Engineer: Which surface does this nanobody cover on its target, a zinc finger CGNR domain-containing protein from Actinomycetes? Here are the sequences.

Target: MTFEFIADRPVLDFLPTLAERGHADVEQLTAPRDVADWAVQAGIVERPPAVDDAGLSHAKGLREAMFRLVQALINDTEPIRADRELVNAAAAEPLPALRLEADGVHRDGDLAAVLAVLARDCLELHASDDRLALRWCADEHCTRAFVDRSRGARRRWCGMRGCGDRAKAAAYRQRRRTPAP

Starting nanobody: DVQLVESGGGLVHPGGSLRLSCAASGRTKSSLILGWFRQAPGKDREFVAAIYWIDGAAYYADSVQGRFTISRDNDKNSVYLQMNSLKPEDTAVYYCAAGPFKQPYLTPESAKYWGRGTQVTVSS

Computed backbone of the complex, before any changes:
Amino acid sequence: MTFEFIADRPVLDFLPTLAERGHADVEQLTAPRDVADWAVQAGIVERPPAVDDAGLSHAKGLREAMFRLVQALINDTEPIRADRELVNAAAAEPLPALRLEADGVHRDGDLAAVLAVLARDCLELHASDDRLALRWCADEHCTRAFVDRSRGARRRWCGMRGCGDRAKAAAYRQRRRTPAP
Amino acid sequence: DVQLVESGGGLVHPGGSLRLSCAASGRTKSSLILGWFRQAPGKDREFVAAIYWIDGAAYYADSVQGRFTISRDNDKNSVYLQMNSLKPEDTAVYYCAAGPFKQPYLTPESAKYWGRGTQVTVSS
């Protein structure tokens, strides 16, 4: 499995590490190493943090809590108390240490620091005008959320390869079947 | 396509305890919200408690907070409602329900699957 980094915000690339929720339910974080690799690939830290089985379970639990916060935000409803408390606690942890080196900025941190970046990004989304452009992908089985930055706020799909292909193919077939006036 | 079967109802004295079970069968998706509603005679069906199957996060109606605990057993595809400190006001038919996680809450409108109900009677 390959992680995809297509969103403007890191939390929105972390949430779909469980993909096609309610359909295929594709879990991409199956071992502690997957969380560490995700964190490096996301550019949150330079070196993979140590992650054990409890850390994996915690990262997945936080992912689901943040997913439900995003659901509540899009649906304009209140989040459950347990999710708010979990995300607030994660966001309160120290962030990765930044150092400017000769070759650029370096980021060092443990799993808690990685999760703090994600939890803070989730909370900053709630405080940002981005919340007003936050949308679910229109593809039937996709459960990615994205911030629609398009002109006219007309974007319907998250940008993943294959999202929108079914609707575009159906629209093409429908136009071919419509009688000419 | 999920079927829900409740059990564990009965008669109990005020202050007593009961444990309800809801066995899920058919296609059970990890992204379901499962929970309990109840309906007393002459009243509307009301929310009691729910649990997100994927991670076990739970939430409760204010009237049962601190007295009831919802839990899951992944191996048995089952949800349990532990009811402690029962009051006469808890007397109702208790329904197990499930709905897709795309809705942030389990509501009577969002629930797609319902059990037939189990009677709980708290008699002084």
């Amino acid at each position: 499995m390959t992680f995809e980094f297509i969103a403007d915000r890191p939390v929105l690339d972390f949430l779909p590490t469980l993909a096609e929720r309610g359909h295929a339910d594709v879990e991409q974080l199956t071992a502690p190493r997957d969380v560490a690799d995700w964190a490096v690939q996301a550019g949150i830290v330079e070196r993979p943090p140590a992650v054990d089985d409890a850390g994996l379970s915690h990262a997945k639990g936080l992912r689901e809590a943040m997913f439900r916060l995003v659901q509540a935000l899009i649906n304009d409803t209140e989040p459950i108390r347990a999710d708010r408390e979990l995300v607030n606690a994660a966001a309160a942890e120290p962030l990765p240490a930044l150092r400017l080196e000769a070759d650029g900025v370096h980021r060092d941190g443990d799993l808690a620091a990685v999760l703090a970046v994600l939890a803070r990004d989730c909370l900053e989304l709630h405080a940002s005008d981005d919340r007003l452009a936050l949308r679910w992908c229109a593809d039937e089985h996709c459960t990615r959320a994205f911030v629609d930055r398009s002109r006219g706020a007309r974007r319907r799909w998250c940008g993943m390869r294959g999202c929108g292909d079914r609707a575009k193919a159906a629209a093409y077939r429908q136009r071919r079947r419509t009688p000419a006036p | 396509d999920v079927q829900l079967v409740e059990s564990g109802g009965g008669l109990v004295h005020p202050g007593g305890s009961l444990r309800l079970s809801c066995a899920a069968s058919g296609r059970t998706k990890s992204s379901l919200i499962l929970g309990w509603f109840r309906q007393a005679p002459g009243k509307d069906r009301e929310f009691v408690a729910a649990i997100y199957w994927i991670d076990g996060a739970a939430y409760y109606a204010d009237s049962v907070q601190g007295r009831f605990t919802i839990s899951r057993d992944n191996d048995k595809n089952s949800v349990y409602l532990q009811m402690n400190s029962l009051k006469p006001e808890d007397t109702a038919v208790y329904y197990c329900a499930a709905g897709p996680f795309k809705q942030p809450y389990l509501t009577p409108e969002s629930a797609k699957y319902w059990g037939r109900g189990t009677q709980v009677t708290v008699s002084s």

Analyst: It covers one face of a helix and the loops on either side. All structures and binding effects here come from computation, with no measurement behind them. Numbering runs sequentially along each chain, without an antibody scheme.

In the binder's CDR1, S30 and S31 hydrogen-bond to target D25. In CDR2, D55 forms a salt bridge with target R68, I54 rests against L18 and E64, and Y52 and Y59 touch I80. In CDR3, F101 lies against target R21, G22 and F67, the backbone bonds to Q71, and Y105 reaches E78 and I80.

Engineer: Swaps always refer to the binder, then. What does S31P/D55S/Y59D do to the starting design?

Analyst: It is predicted to be severely damaging, leaving no reliable pose. Proline lacks the hydroxyl that S31 offers target D25, serine cannot form a salt bridge with R68, and aspartate puts a charge beside hydrophobic I80. Any of these could be responsible.

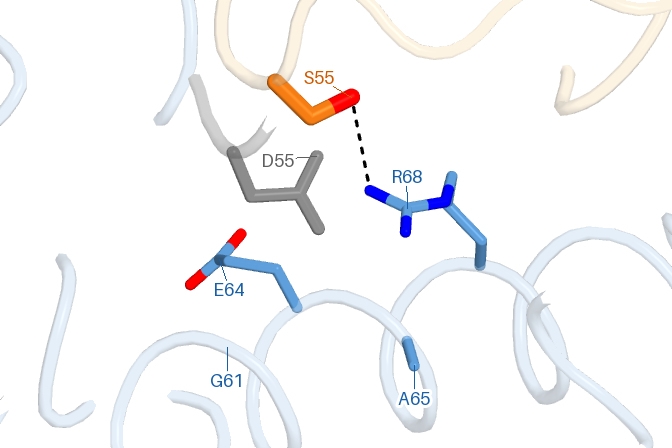
D55S near target E64 and R68, with the old side chain gray, the new one orange and target residues blue. These views use one predicted model apiece and draw its polar contacts as dashes; the description keeps to bonds found in a majority of the models.

Engineer: And A57V/Q103E?

Analyst: That pair is predicted to be advantageous and becomes the current lead. V57 brushes target R68, I80 and D83 as alanine does, adding A82. E103 gives up a faint contact with Q71, and binder Y52 leaves I80. These small changes don't explain the gain.

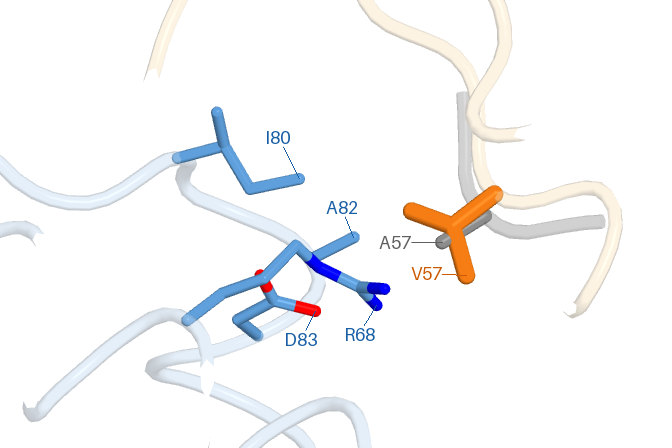
A57V beside target R68, I80, A82 and D83.

Engineer: With those carried forward, how does D55N/V57W/F101T fare?

Analyst: The mutant is predicted to be very damaging, and no dependable complex emerges. Asparagine removes the charge facing target R68, tryptophan may crowd that same area, and threonine offers R21 and F67 much less surface than the F101 ring.

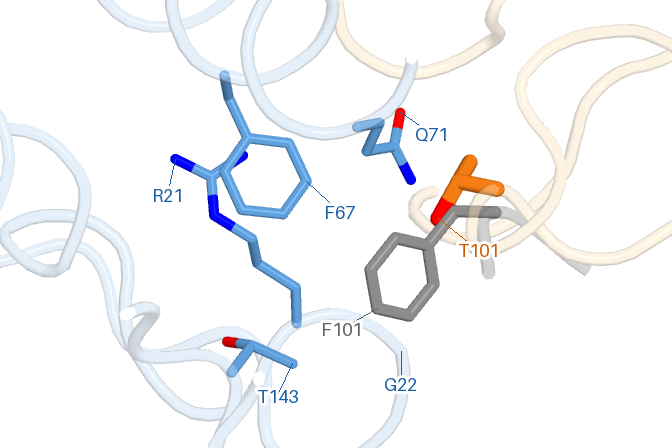
F101T laid onto the earlier pose, near target R21, G22, F67 and Q71.

Engineer: What about S30E/D55N?

Analyst: It is predicted to be highly damaging, with the binder's placement uncertain. Glutamate replaces a hydrogen-bond donor to target D25 with a like charge, while N55 cannot keep the R68 salt bridge. Both plausibly spoil the electrostatic match.

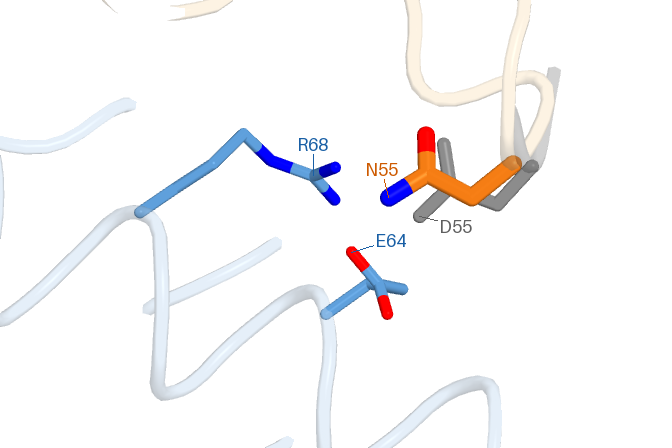
D55N laid onto the earlier pose, beside target E64 and R68.

Engineer: Where does S30T/K102S/Y105A land?

Analyst: It is predicted to be plainly damaging. T30 only grazes target D25, where serine makes a hydrogen bond, and A105 gives up tyrosine's packing and hydrogen bonds at E78 and I80. S102 gains a backbone bond to Q71 and V57 settles against I80, apparently without compensating.

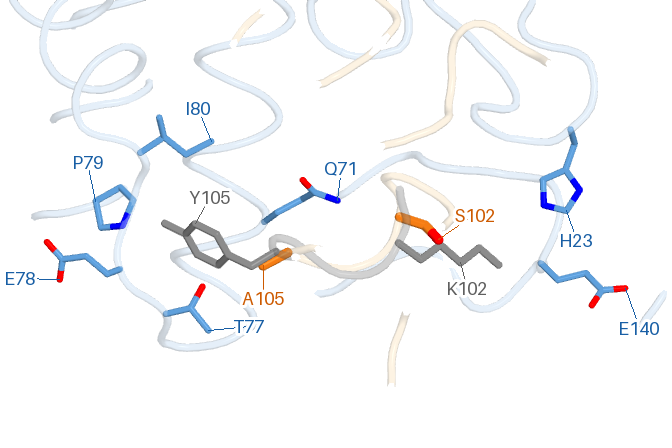
Y105A and K102S, with target Q71, E78, I80 and E140.

Engineer: Suppose the mutant is F101Y/Y105D.

Analyst: Those swaps are predicted to be strongly damaging. Y101 gains hydrogen bonds to target E64 and R68 but leaves G22 and T143, while D105 holds no lasting contact. Burying a hydroxyl or placing an acid near E78 may cost more than the new bonds return.

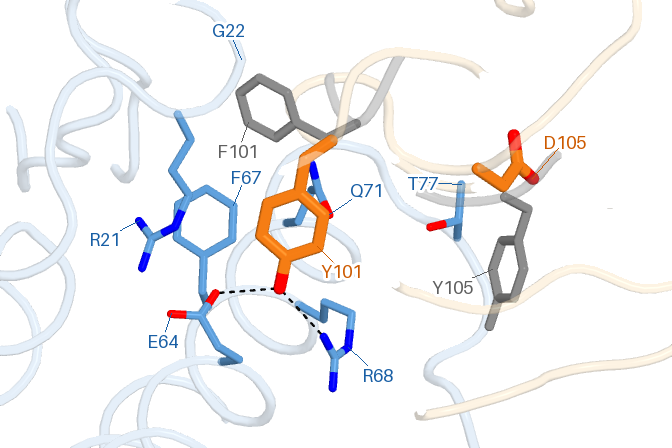
F101Y and Y105D, with target R21, E64, F67, R68 and T77.

Engineer: How about V57A/Y105L?

Analyst: This one is predicted to be tolerated, about level with the current lead, which stays. L105 loses tyrosine's hydrogen bonds and just skims target I80. A57 remains peripheral, and binder Y52 returns to I80. The tyrosine at 105 therefore looks dispensable.

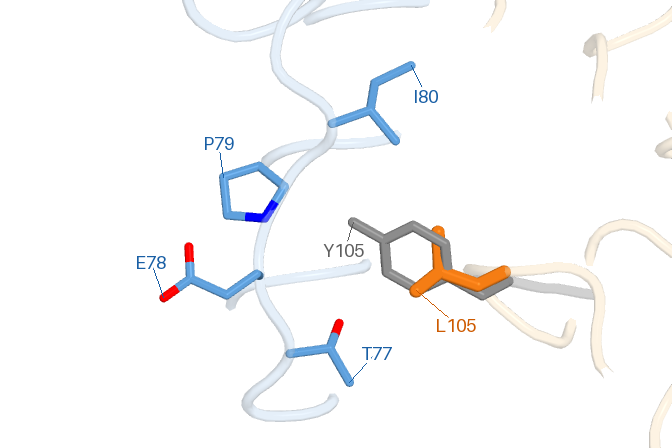
Y105L near target T77, E78, P79 and I80.

Engineer: What happens with Y52K/D55E/Y105F?

Analyst: The combination is predicted to be severely damaging and yields no credible pose. Lysine puts a positive charge where Y52 lies against target R68. Glutamate keeps the charge of D55 but lengthens its reach, and F105 drops a hydroxyl. Repulsion from R68 is one possible cause.

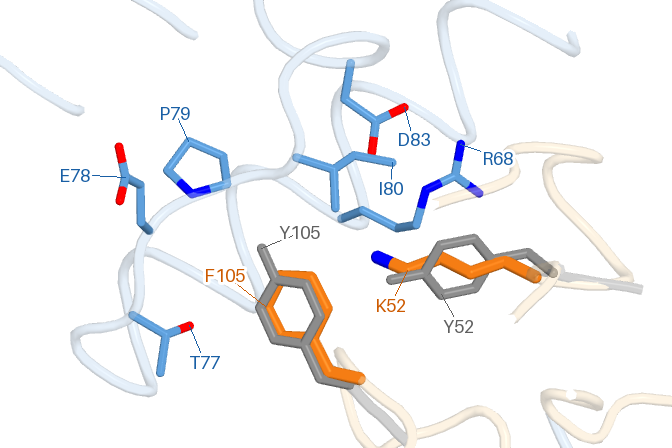
Y105F and Y52K laid onto the earlier pose, with target R68, E78 and I80.

Engineer: And S31N/Y105D?

Analyst: Together they are predicted to be very damaging, with no convincing docking. S31 sits against target R21 and bonds to both G22 and D25, a niche that asparagine may fit poorly. D105 again trades an aromatic ring for an acid near E78.

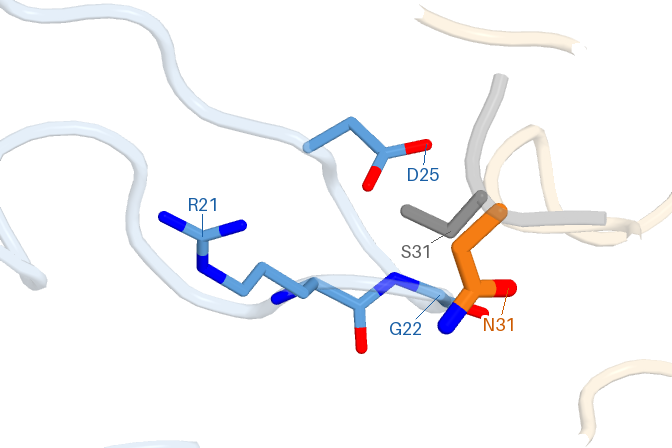
S31N laid onto the earlier pose, beside target R21, G22 and D25.

Engineer: What comes of K29T/D55P/F101L?

Analyst: It is predicted to be heavily damaging, and the pose is unresolved. Threonine shortens the side chain lying on target G22, proline removes the R68 salt bridge, and leucine reshapes the contact with R21 and F67. Their separate effects are unknown.

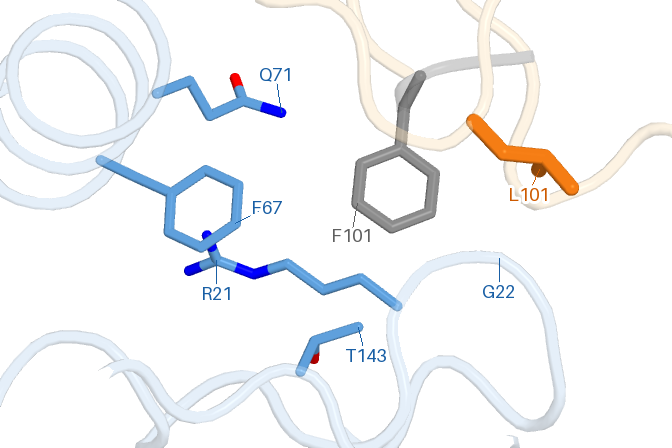
F101L near target R21, G22, F67 and Q71.

Engineer: How does Y52M/K102L/Y105H compare?

Analyst: This mutant is predicted to be highly damaging, again without a trustworthy pose. Methionine removes the ring against target R68, leucine is nonpolar where K102 skirts polar Q71 and N75, and histidine may not reproduce tyrosine's bonds to the E78 and I80 backbone.

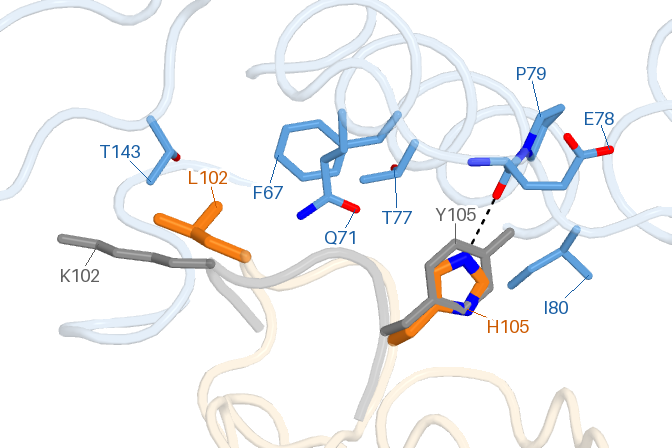
Y105H and K102L, with target Q71, E78, I80 and T143.

Engineer: What does S31T/L32F/F101P/K102R give?

Analyst: The set is predicted to be advantageous and becomes the current lead. T31 keeps serine's hydrogen bonds, adds a backbone bond to target D25, and now packs against L18 and D25 as well as R21. Its extra methyl probably fills space while the hydroxyl keeps working.

P101 loses target F67 and T143 but retains R21, G22 and the backbone bond to Q71. R102 reaches the E140 backbone, F32 makes no steady contact, and Y52 regains I80. No single swap can take the credit.

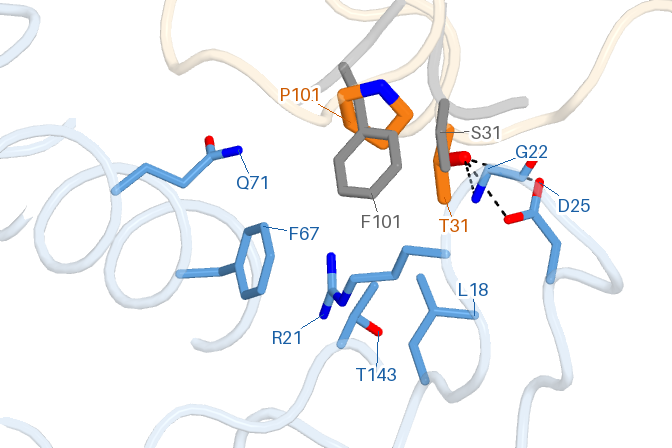
F101P and S31T, with target L18, R21, G22, D25, F67 and Q71.

Engineer: On that background, what about S30R/A58T/Y105L?

Analyst: It is predicted to be advantageous, so these swaps join the current lead. R30 loses serine's side-chain bond to target D25 but keeps the backbone one, and its charge may suit that acid. T58 only brushes I80, like alanine, and L105 lets go of E78 and I80.

The gain may arise elsewhere: Y52 now bonds to target Q71, F32 meets G22, and P101 moves from G22 to F67.

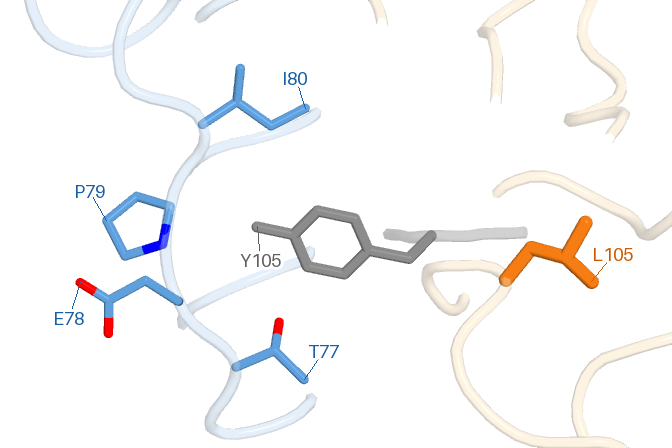
Y105L beside target T77, E78, P79 and I80.

Engineer: What is the effect of K29Y/I54V?

Analyst: The pair is predicted to be strongly damaging. Y29 loses lysine's packing on target G22 and H23 and its bond to the H23 backbone, while V54 still touches E64. The binder shifts, costing T31 its backbone bond to D25 and P101 its contact with F67. K29 may help anchor CDR1.

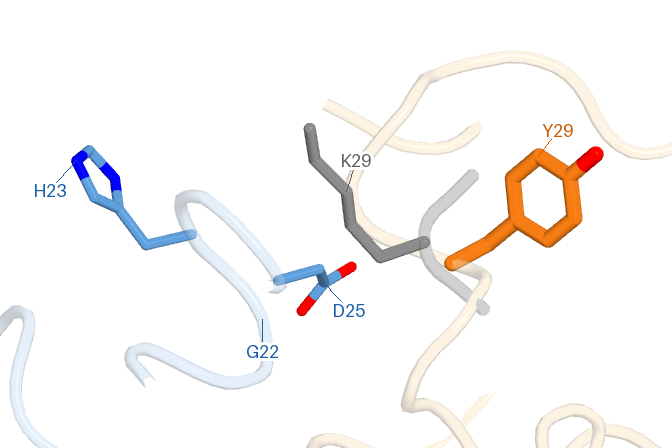
K29Y near target G22, H23 and D25.

Engineer: And T31V/I33T?

Analyst: That is predicted to be clearly damaging. Valine resembles threonine in shape but has no hydroxyl, and V31 loses every steady contact, including the bonds to target G22 and D25. T33 drops a faint touch on Q71, and K29 also detaches. New packing by F32 and I54 seems not to replace that polar network.

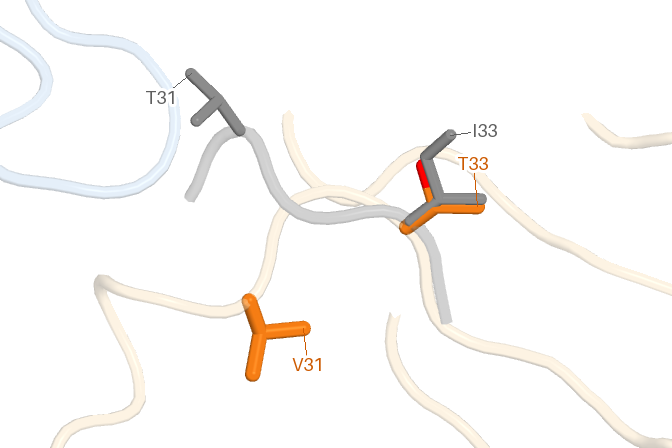
T31V and I33T, with the old binder laid onto the new pose and no target residue near enough to draw.

Engineer: How does R30H/P104G turn out?

Analyst: It is predicted to be very damaging. H30 keeps the backbone bond to target D25 and even packs against it. G104 retains little of proline's contact with Q71, N75 and T77, and may loosen CDR3. R102 also loses a backbone bond to target W136, and K29 its packing on H23.

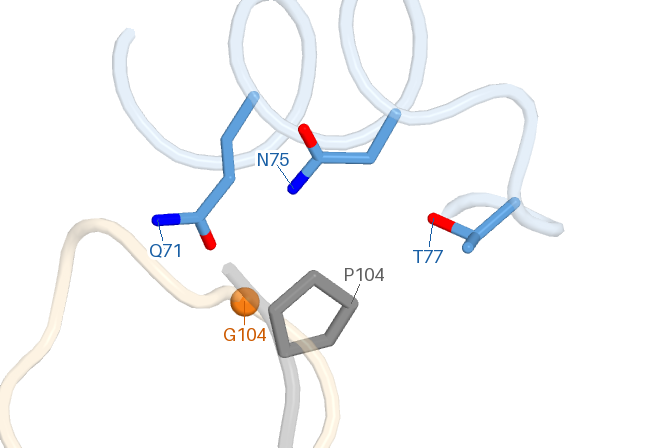
P104G beside target Q71, N75 and T77.

Engineer: What about R30H/T31G/V57F/E103L?

Analyst: These swaps are predicted to be severely damaging, with no secure pose. Glycine removes the side chain bonding to target G22 and D25, and histidine largely removes the nearby positive charge. Phenylalanine may crowd R68 and I80, which V57 now packs against, and leucine replaces the polar E103 beside N75.

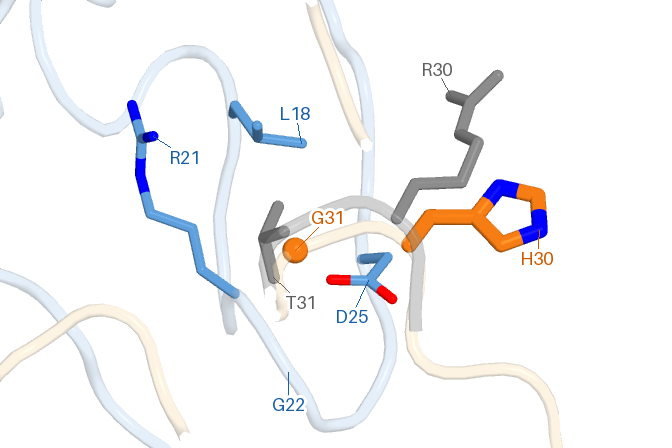
T31G and R30H, with target L18, R21, G22 and D25.

Engineer: So which design is best overall?

Analyst: The one carrying S30R/S31T/L32F/A57V/A58T/F101P/K102R/Q103E/Y105L. It is predicted to be far better than the start, with a confidently modelled interface.

Final nanobody: DVQLVESGGGLVHPGGSLRLSCAASGRTKRTFILGWFRQAPGKDREFVAAIYWIDGVTYYADSVQGRFTISRDNDKNSVYLQMNSLKPEDTAVYYCAAGPPREPLLTPESAKYWGRGTQVTVSS

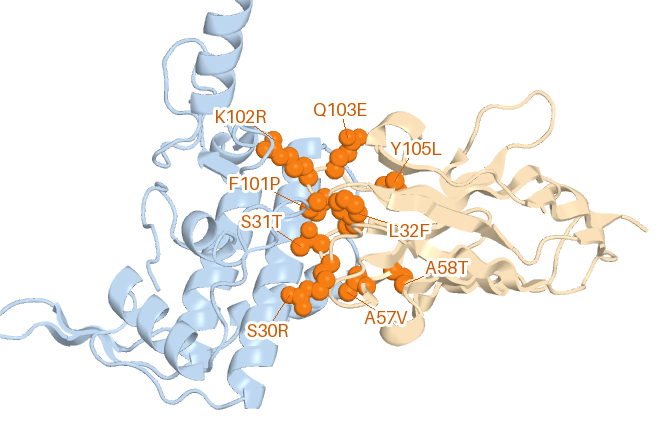
The final complex, with the target pale blue, the binder pale orange and side chains that differ from the start as orange spheres.

Engineer: What does this target want from a binder?

Analyst: At the target loop holding G22, H23 and D25, the predictions favor a small hydroxyl side chain at binder position 31, threonine in the best design, supported by K29 and the backbone of position 30.

Around target R68 and I80, they favor aspartate at 55 for the salt bridge, tyrosines at 52 and 59, and a compact hydrophobic residue at 57. Every mutant replacing D55 loses its pose, though each carries other swaps.

In CDR3, they favor phenylalanine or proline at 101, packing on target R21 and F67 while its backbone bonds to Q71, and proline at 104 against Q71, N75 and T77. Arginine at 102 suits the zinc finger region, where it bonds to the backbone of target C137, D139 and C142. Position 105 accepts leucine as well as tyrosine.

The predictions argue against acids at 30 or 105, large aromatics at 29 or 57, a positive charge at 52, glycine at 104, and losing the hydroxyl at 31. Because the swaps come in groups, each of these preferences is an inference.